The target was a dinitrogenase iron-molybdenum cofactor biosynthesis domain-containing protein.

Target sequence: MKIAIPCVQPSASALVDDRFGRCAYFAFYDEETQQTTFVENPAAQSNEGAGPAAAQFVVSQGAEAVAARQLGPKVTSLLQSLSVRFIELNEADLTIDRVIGLF

Starting nanobody, numbered sequentially along its chain: QVQLVETGGGLVQPGGSLKLSCAASGSISRFAFLGWYRQAPGKQRELVATMTRGGFTYSEDSVKGRFTISRDNAKNTVYLQMNSLKPEDTAVYYCNATESSRGAIDYWGQGTQVTVSS

Predicted structure:
Amino acid sequence: MKIAIPCVQPSASALVDDRFGRCAYFAFYDEETQQTTFVENPAAQSNEGAGPAAAQFVVSQGAEAVAARQLGPKVTSLLQSLSVRFIELNEADLTIDRVIGLF
Amino acid sequence: QVQLVETGGGLVQPGGSLKLSCAASGSISRFAFLGWYRQAPGKQRELVATMTRGGFTYSEDSVKGRFTISRDNAKNTVYLQMNSLKPEDTAVYYCNATESSRGAIDYWGQGTQVTVSS
Repeated sequence: MKIAIPCVQPSASALVDDRFGRCAYFAFYDEETQQTTFVENPAAQSNEGAGPAAAQFVVSQGAEAVAARQLGPKVTSLLQSLSVRFIELNEADLTIDRVIGLF
Repeated sequence: QVQLVETGGGLVQPGGSLKLSCAASGSISRFAFLGWYRQAPGKQRELVATMTRGGFTYSEDSVKGRFTISRDNAKNTVYLQMNSLKPEDTAVYYCNATESSRGAIDYWGQGTQVTVSS
């Protein structure tokens, strides 16, 4: 399963970004290969609609789940319509490597 | 490979209407996303409206109530009905489709110009 995680910097030691649509980067963790890649979020500077645009982006990268602190209601509905899982992170100040450790 | 071709752009007065069409060279029913982006002069390309295979639709707040996205799977065509057009809607409009399979692919049309001016 490939999991998208919004993050503040392209590093496993970086914090999860509380913003999904406007995060600077996404970490993509592949459970099958146990590899993580970091990709700039092309939606980060959109005037509006950053959440739906970011959701489209992570799906286009093959994500089957999103692990995030919170998602807006439009993004949540969008992901549900595509059967993309929302994995809610209930802890502040998680790093990407700590989140990866949950899987 | 799928090709997307937009039609229906043109010059229209403020308050006017246009209907954009996006004809696909193959089936559109499998795409996770079908939608429309626009790019105004000197700006980044931005999402205008999208629909998912699962029935979710989104449109940006600036066009909500004025623009309606729809599809006809039998004709492999996506539409954007644009009503109550404003000068700020002036842009090149691009059709977009996204697959959700492994090796996911974005397809883009060449764009169609919409100009709203008196």

All structures and changes in binding described here were computed, not measured.

## Candidate 1: position 99

The edit p.Glu99Met, in the binder's CDR3, left predicted affinity about the same. Glu99 had no consistent partner, and methionine only grazed target Val59 and Ser60, probably too little contact for its hydrophobicity to matter. The starting nanobody remained the working design.

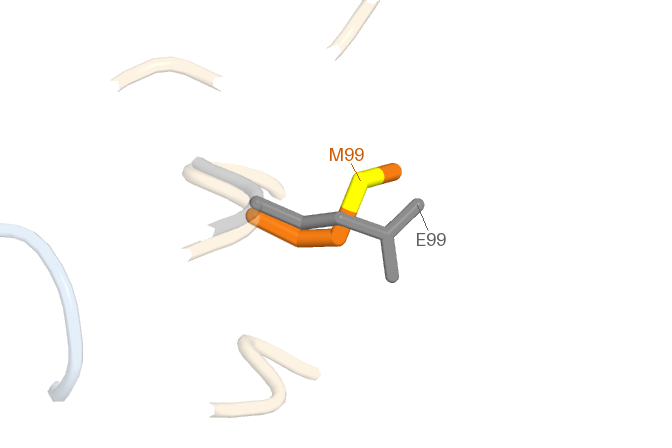
The p.Glu99Met site, with no target residue near enough to draw; close-ups show old side chains in gray, new ones in orange and target residues in blue. The close-ups each come from a single predicted structure, whose polar contacts are dashed; some don't hold up in repeat predictions, and the text doesn't count them.

## Candidate 2: positions 56 and 98

Together, p.Phe56Glu and p.Thr98Tyr were expected to reduce affinity. In CDR2, Phe56 had rested against target Lys74, Ser77 and Leu78, while Thr98 in CDR3 hydrogen-bonded to target Gln56 and touched Ser60. The variant could not be placed reliably, but a charge beside leucine and a bulky ring replacing threonine were both plausible liabilities.

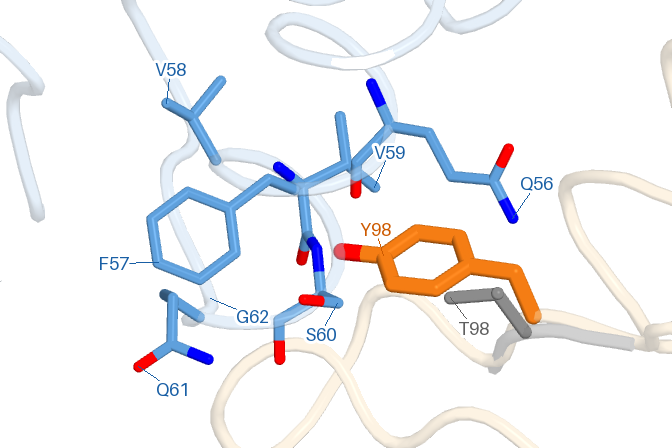
The p.Thr98Tyr edit overlaid on the earlier pose, near target Gln56, Val59 and Ser60.

## Candidate 3: position 98

On its own, p.Thr98Phe lowered predicted affinity. No dependable pose emerged, but phenylalanine lacks the hydroxyl that threonine offered target Gln56, and it needs much more room beside target Ser60. Either difference could explain the loss.

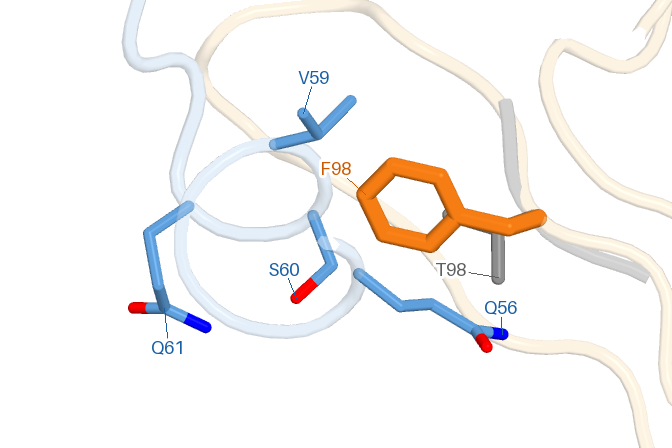
The p.Thr98Phe edit on the earlier pose, with target Gln56, Val59, Ser60 and Gln61.

## Candidate 4: positions 32 and 33

The CDR1 pair p.Ala32Pro and p.Phe33Arg was disfavored by the calculation. Ala32 had touched target Leu82, and Phe33 had nestled among target Gln56, Val59, Leu78 and Leu82. The new contacts were uncertain. Arginine may have suited this largely hydrophobic patch poorly, or proline may have distorted the loop.

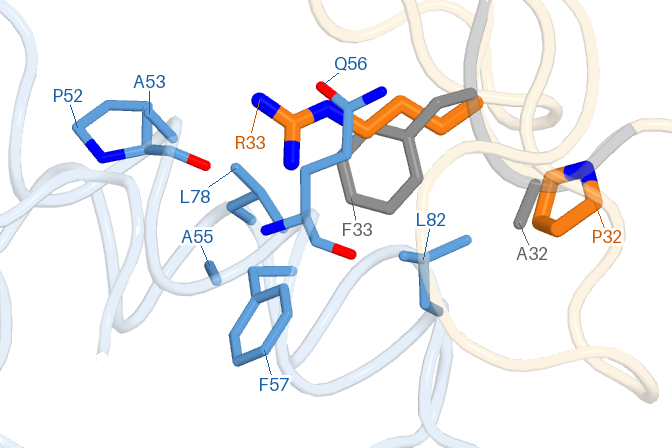
The p.Ala32Pro and p.Phe33Arg edits on the earlier pose, near target Gln56, Leu78 and Leu82.

## Candidate 5: positions 58 and 98

With p.Tyr58Phe and p.Thr98Ser, the modelled interaction got weaker. Tyr58 in CDR2 had lain against target Gly49, Pro52 and Lys74, hydrogen-bonding to the Gly49 backbone. Phenylalanine removed its hydroxyl, while serine removed a methyl group from binder position 98, beside target Ser60. Either small loss could have mattered, and there was no trustworthy pose to inspect.

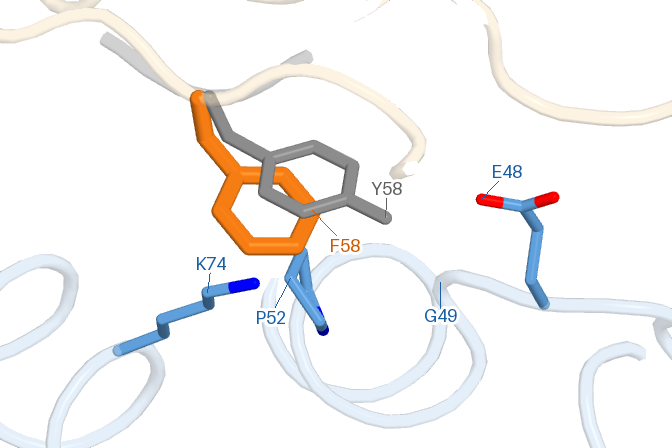
The p.Tyr58Phe edit on the earlier pose, beside target Glu48, Gly49, Pro52 and Lys74.

## Candidate 6: positions 52 and 106

Combining p.Thr52Ser and p.Asp106Ser was predicted to be damaging. Thr52 in CDR2 had hydrogen-bonded to target Ser81 while contacting Leu78 and Leu82, whereas Asp106 in CDR3 only brushed target Ser60. The variant's placement was unresolved. Serine keeps threonine's hydroxyl, so lost packing against the leucines was one possible cause.

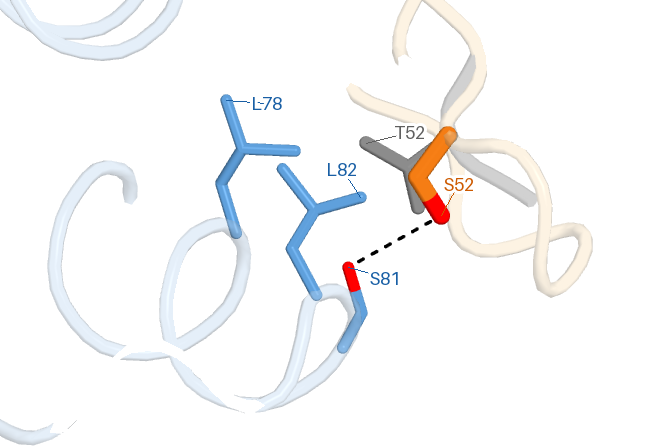
The p.Thr52Ser edit with target Leu78, Ser81 and Leu82.

## Candidate 7: positions 32 and 58

Predicted affinity was lower after p.Ala32Val and p.Tyr58Lys. Valine added bulk near target Leu82, and lysine replaced a packed ring with a positive charge near target Lys74. Crowding or repulsion could have contributed, though no reliable structure showed either.

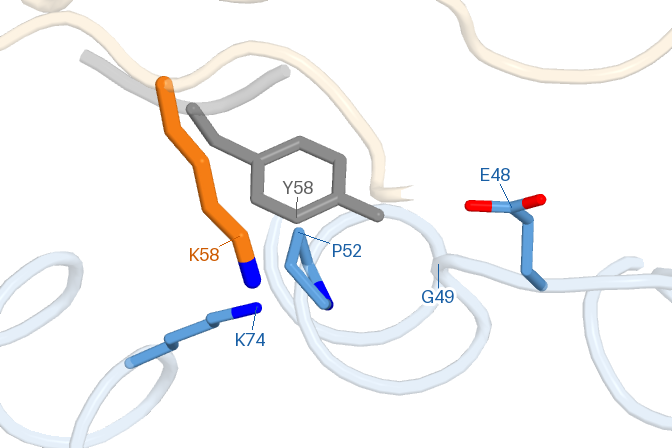
The p.Tyr58Lys edit on the earlier pose, near target Gly49, Pro52 and Lys74.

## Candidate 8: position 106

The single edit p.Asp106Tyr was expected to enhance affinity. Where aspartate had scarcely reached target Ser60, tyrosine packed against it, suggesting that the larger ring covered more of the target helix. This candidate became the working design.

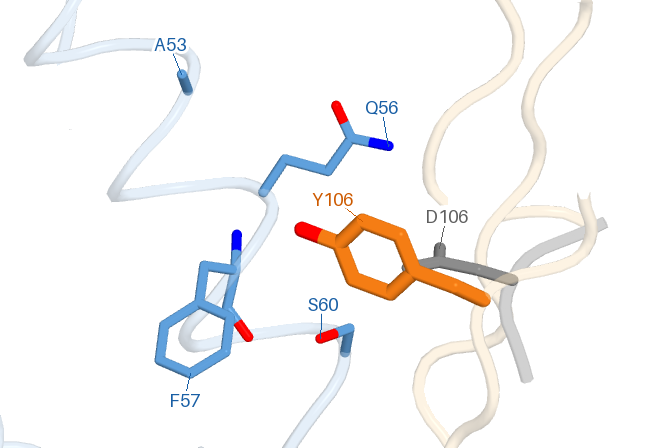
The p.Asp106Tyr edit with target Ala53, Gln56, Phe57 and Ser60.

## Candidate 9: positions 33 and 53

The edits p.Phe33Gly and p.Arg53Ala made the modelled interaction much weaker. Arg53 in CDR2 had only skimmed target Leu82, but Phe33 had contacted the hydrophobic patch around that residue. Losing the ring was the likelier cause, although the edits were not separated and the new pose was uncertain.

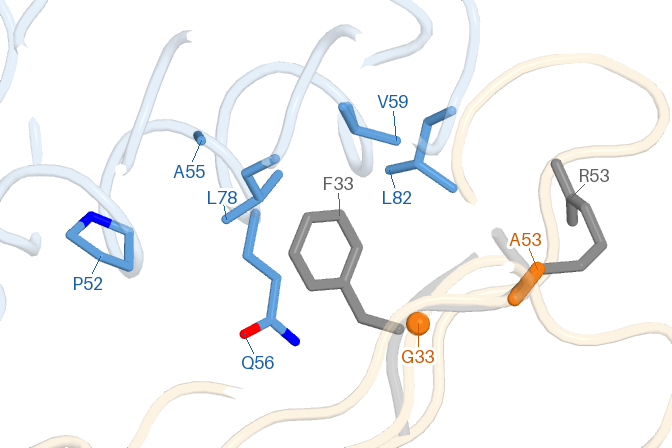
The p.Phe33Gly and p.Arg53Ala edits on the earlier pose, near target Gln56, Val59, Leu78 and Leu82.

## Candidate 10: positions 100 and 101

In CDR3, p.Ser100Asn with p.Ser101Gly was predicted to be advantageous. Asn100 settled against target Val59, which serine had hardly reached, while binder position 101 stayed in glancing contact with target Gly62. Binder Arg53 also gained packing against target Leu82. Asparagine's reach or glycine's flexibility may have improved the fit, and both edits joined the working design.

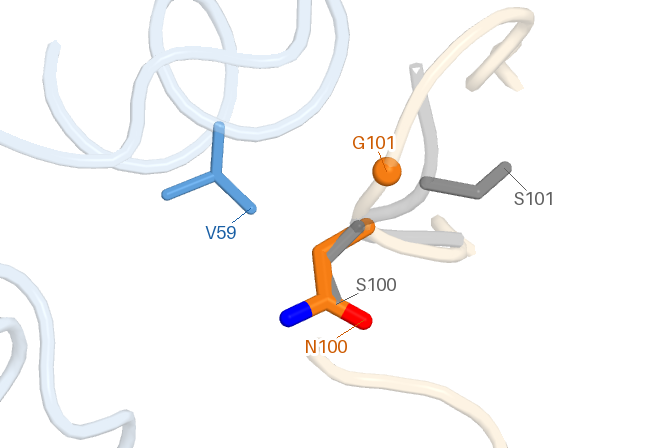
The p.Ser100Asn and p.Ser101Gly edits with target Val59.

## Candidate 11: positions 54 and 104

The pairing of p.Gly54Gln and p.Ala104Glu reduced predicted affinity. Gln54 in CDR2 leaned on target Ser81, which glycine had only grazed. In CDR3, Glu104 exchanged alanine's packing against target Ser60 for a hydrogen bond between backbones.

Elsewhere, binder Asp61 gained a salt bridge to target Lys74. However, binder Tyr58 lost its hydrogen bond to target Gly49, and binder Arg102 lost salt bridges to target Asp30 and Glu32. These losses may have outweighed the gains.

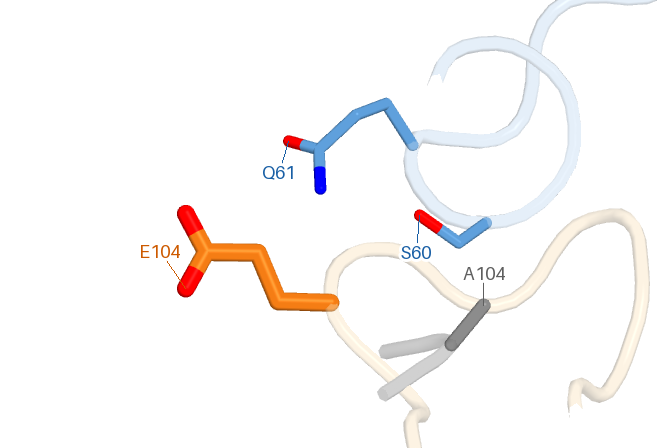
The p.Ala104Glu edit near target Ser60 and Gln61, with the old binder overlaid on the new pose.

## Candidate 12: positions 52 and 56

Making p.Thr52Ser and p.Phe56Tyr together was strongly disfavored by the calculation. The original residues had lined the target helix bearing Ser77, Leu78, Ser81 and Leu82, and their replacements could not be positioned with confidence. Ser52 had also appeared in candidate 6, which cast suspicion on the loss of threonine's methyl group.

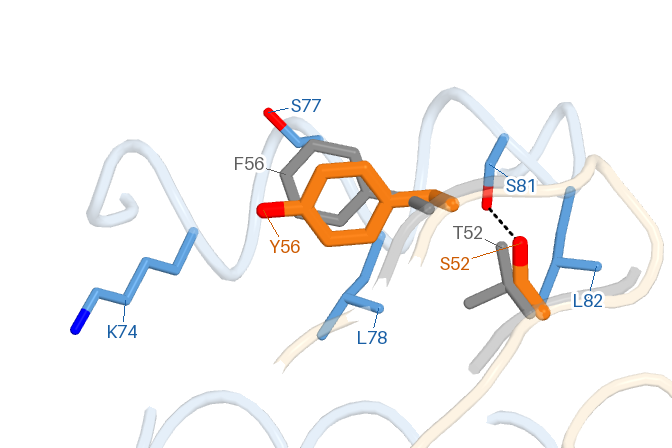
The p.Thr52Ser and p.Phe56Tyr edits with target Lys74, Ser77, Leu78, Ser81 and Leu82.

## Candidate 13: positions 33 and 58

After p.Phe33Tyr and p.Tyr58Gly, predicted affinity was far lower. The first edit added a hydroxyl to the ring contacting target Gln56, Val59 and Leu82. The second removed the ring lying against target Gly49, Pro52 and Lys74. No convincing complex emerged, and either site could have been responsible.

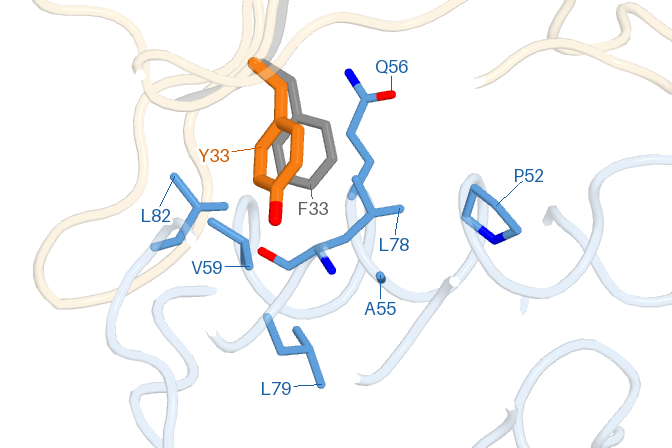
The p.Phe33Tyr edit on the earlier pose, near target Gln56, Val59, Leu78 and Leu82.

## Candidate 14: positions 54 and 104

The combination of p.Gly54Arg and p.Ala104Asn was expected to reduce affinity sharply. Gly54 had sat just within reach of target Ser81 and Leu82, and Ala104 against target Ser60. As in candidate 11, both small residues grew, so limited room or altered loop shape was a possible explanation. The new contacts remained unknown.

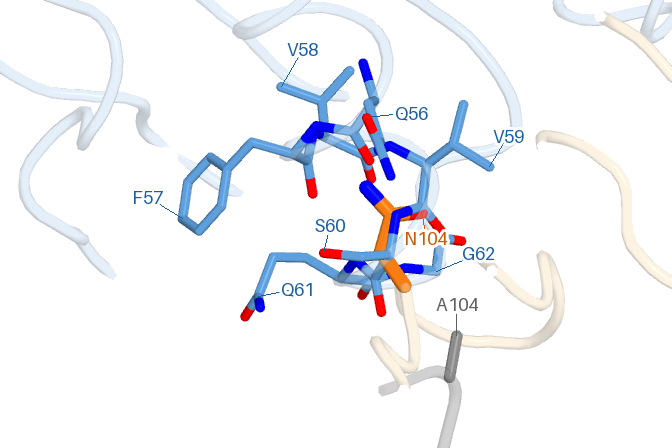
The p.Ala104Asn edit on the earlier pose, near target Val59, Ser60 and Gln61.

## Candidate 15: positions 33 and 54

Introducing p.Phe33His and p.Gly54Gln was predicted to be highly damaging. Histidine offered a smaller, more polar ring where Phe33 had met target Val59 and Leu82, and glutamine replaced a flexible glycine near target Ser81. Without a dependable pose, poorer hydrophobic packing was only an inference.

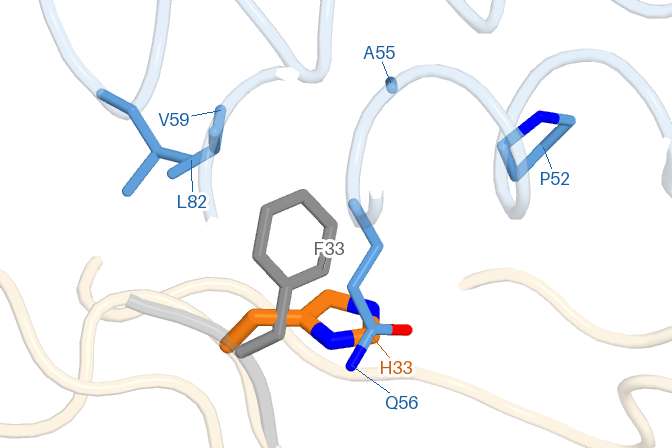
The p.Phe33His edit on the earlier pose, beside target Gln56, Val59 and Leu82.

## Candidate 16: positions 32 and 54

With p.Ala32Arg and p.Gly54Phe, the modelled interaction weakened greatly. Both original residues were small and close to target Leu82. Large replacements may have kept the loops from approaching that helix, although the variant's geometry was unresolved.

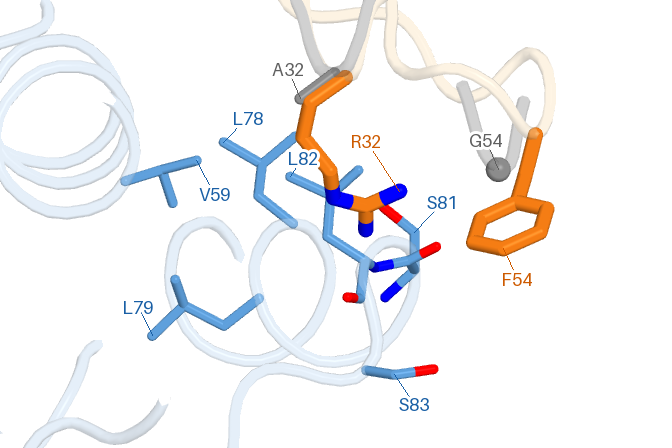
The p.Ala32Arg and p.Gly54Phe edits on the earlier pose, near target Ser81, Leu82 and Ser83.

## Candidate 17: positions 50 and 106

The edit p.Thr50Ala, together with the reversion p.Tyr106Asp, was strongly favored by the calculation. By then, Tyr106 had been contacting target Gln56, Phe57 and Ser60 and hydrogen-bonding to the Phe57 backbone. The restored aspartate hydrogen-bonded to Gln56 and packed against Ser60. Neither residue at position 50 in CDR2 made a consistent target contact.

Elsewhere, binder Asn100 gained a hydrogen bond to the backbone of target Leu82, and binder Thr52 and Arg102 gained packing against target Ser81 and Glu32, respectively. Binder Ala32, Phe33 and Tyr37 each lost some packing.

Since tyrosine had outperformed aspartate in candidate 8, Ala50 may have let the interface settle differently, but the contacts did not establish this. Both edits entered the working design.

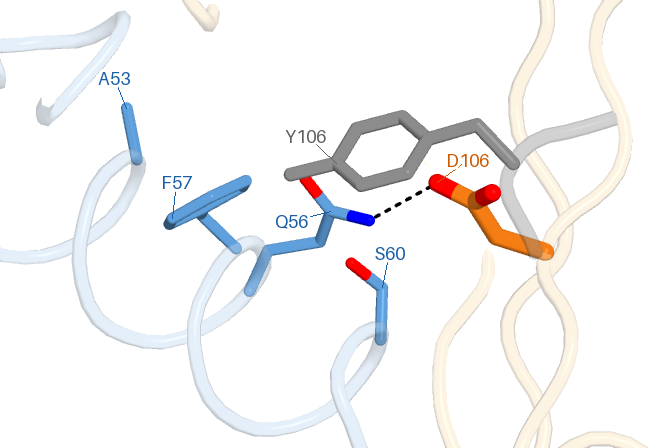
The p.Tyr106Asp edit with target Ala53, Gln56, Phe57 and Ser60.

## Candidate 18: positions 58 and 104

Adding p.Tyr58Gln and p.Ala104Ser gave much lower predicted affinity. Gln58 kept tyrosine's contact with target Lys74 but lost Pro52. Ser104, replacing a loosely engaged alanine, hydrogen-bonded to target Gln61 and the Ser60 backbone. Binder Glu46 and Glu60 also gained contacts with target Asn47 and Gly49, respectively. One reading is that these additions could not replace an aromatic ring packed against proline, though harm from Ser104 was not excluded.

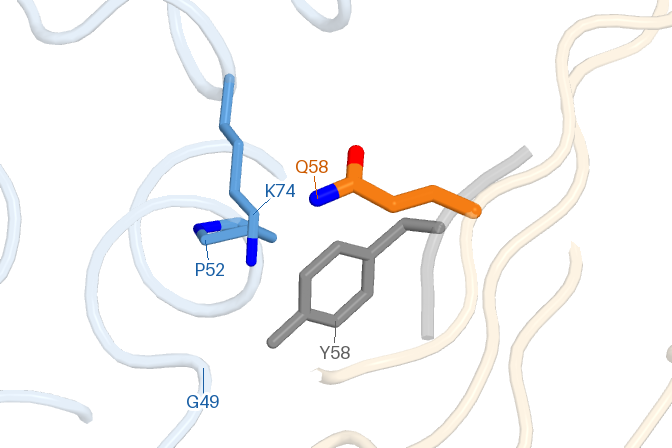
The p.Tyr58Gln edit with target Gly49, Pro52 and Lys74.

## Candidate 19: position 56

Alone, p.Phe56Tyr was predicted to be tolerated, with little change in affinity. Tyrosine preserved the ring's contacts with target Ser77 and Leu78, reached Ser81 and hydrogen-bonded to the Lys74 backbone. The extra contacts brought no clear benefit, so the working design kept Phe56. This result pointed further toward Ser52 as the problem in candidate 12, although the surrounding sequence had since changed.

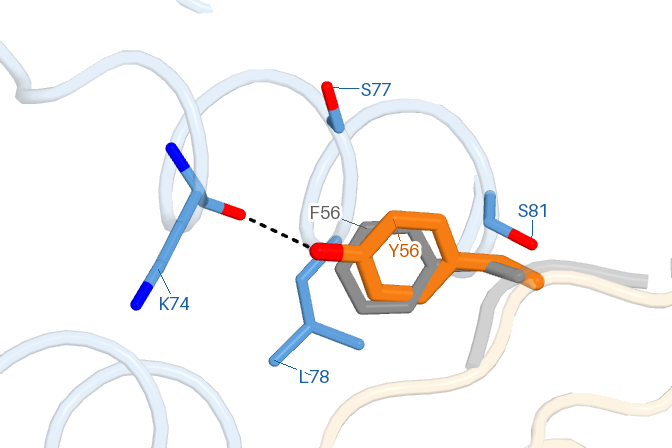
The p.Phe56Tyr edit with target Lys74, Ser77, Leu78 and Ser81.

## The resulting design

Candidate 17 was the best overall, with predicted affinity far above that of the starting nanobody. It carried p.Thr50Ala, p.Ser100Asn and p.Ser101Gly, with position 106 back at aspartate.

Final sequence: QVQLVETGGGLVQPGGSLKLSCAASGSISRFAFLGWYRQAPGKQRELVAAMTRGGFTYSEDSVKGRFTISRDNAKNTVYLQMNSLKPEDTAVYYCNATENGRGAIDYWGQGTQVTVSS

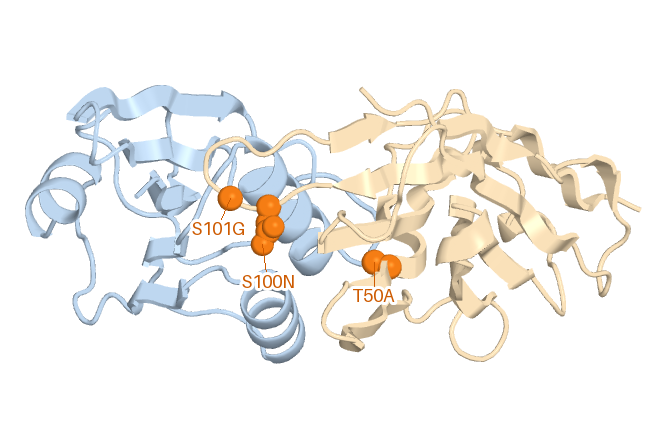
The whole final complex, with the target pale blue, the binder pale orange and side chains that differ from the start as orange spheres.

The predictions favored a binder that kept aromatic rings against the target's helices: Phe33 at target Gln56 and Leu82, Tyr58 at target Pro52 and Lys74, and phenylalanine or tyrosine at position 56 against target Ser77 and Leu78. They also favored keeping binder Thr52 and Thr98, whose compact side chains combined packing with hydrogen bonds to target Ser81 and Gln56, respectively.

Around that core, the preferred binder had Asn100 paired with Gly101, and Arg102 forming salt bridges with target Asp30 and Glu32. Binder position 106 appeared to depend on context: tyrosine helped alongside Thr50, but Ala50 with Asp106 was favored far more.

The calculations argued against an aromatic residue at binder position 98, replacing Phe33 or Tyr58, trimming Thr52, and enlarging Ala32, Gly54 or Ala104. Only the warning at position 98 rested on an isolated edit, so the others are more tentative.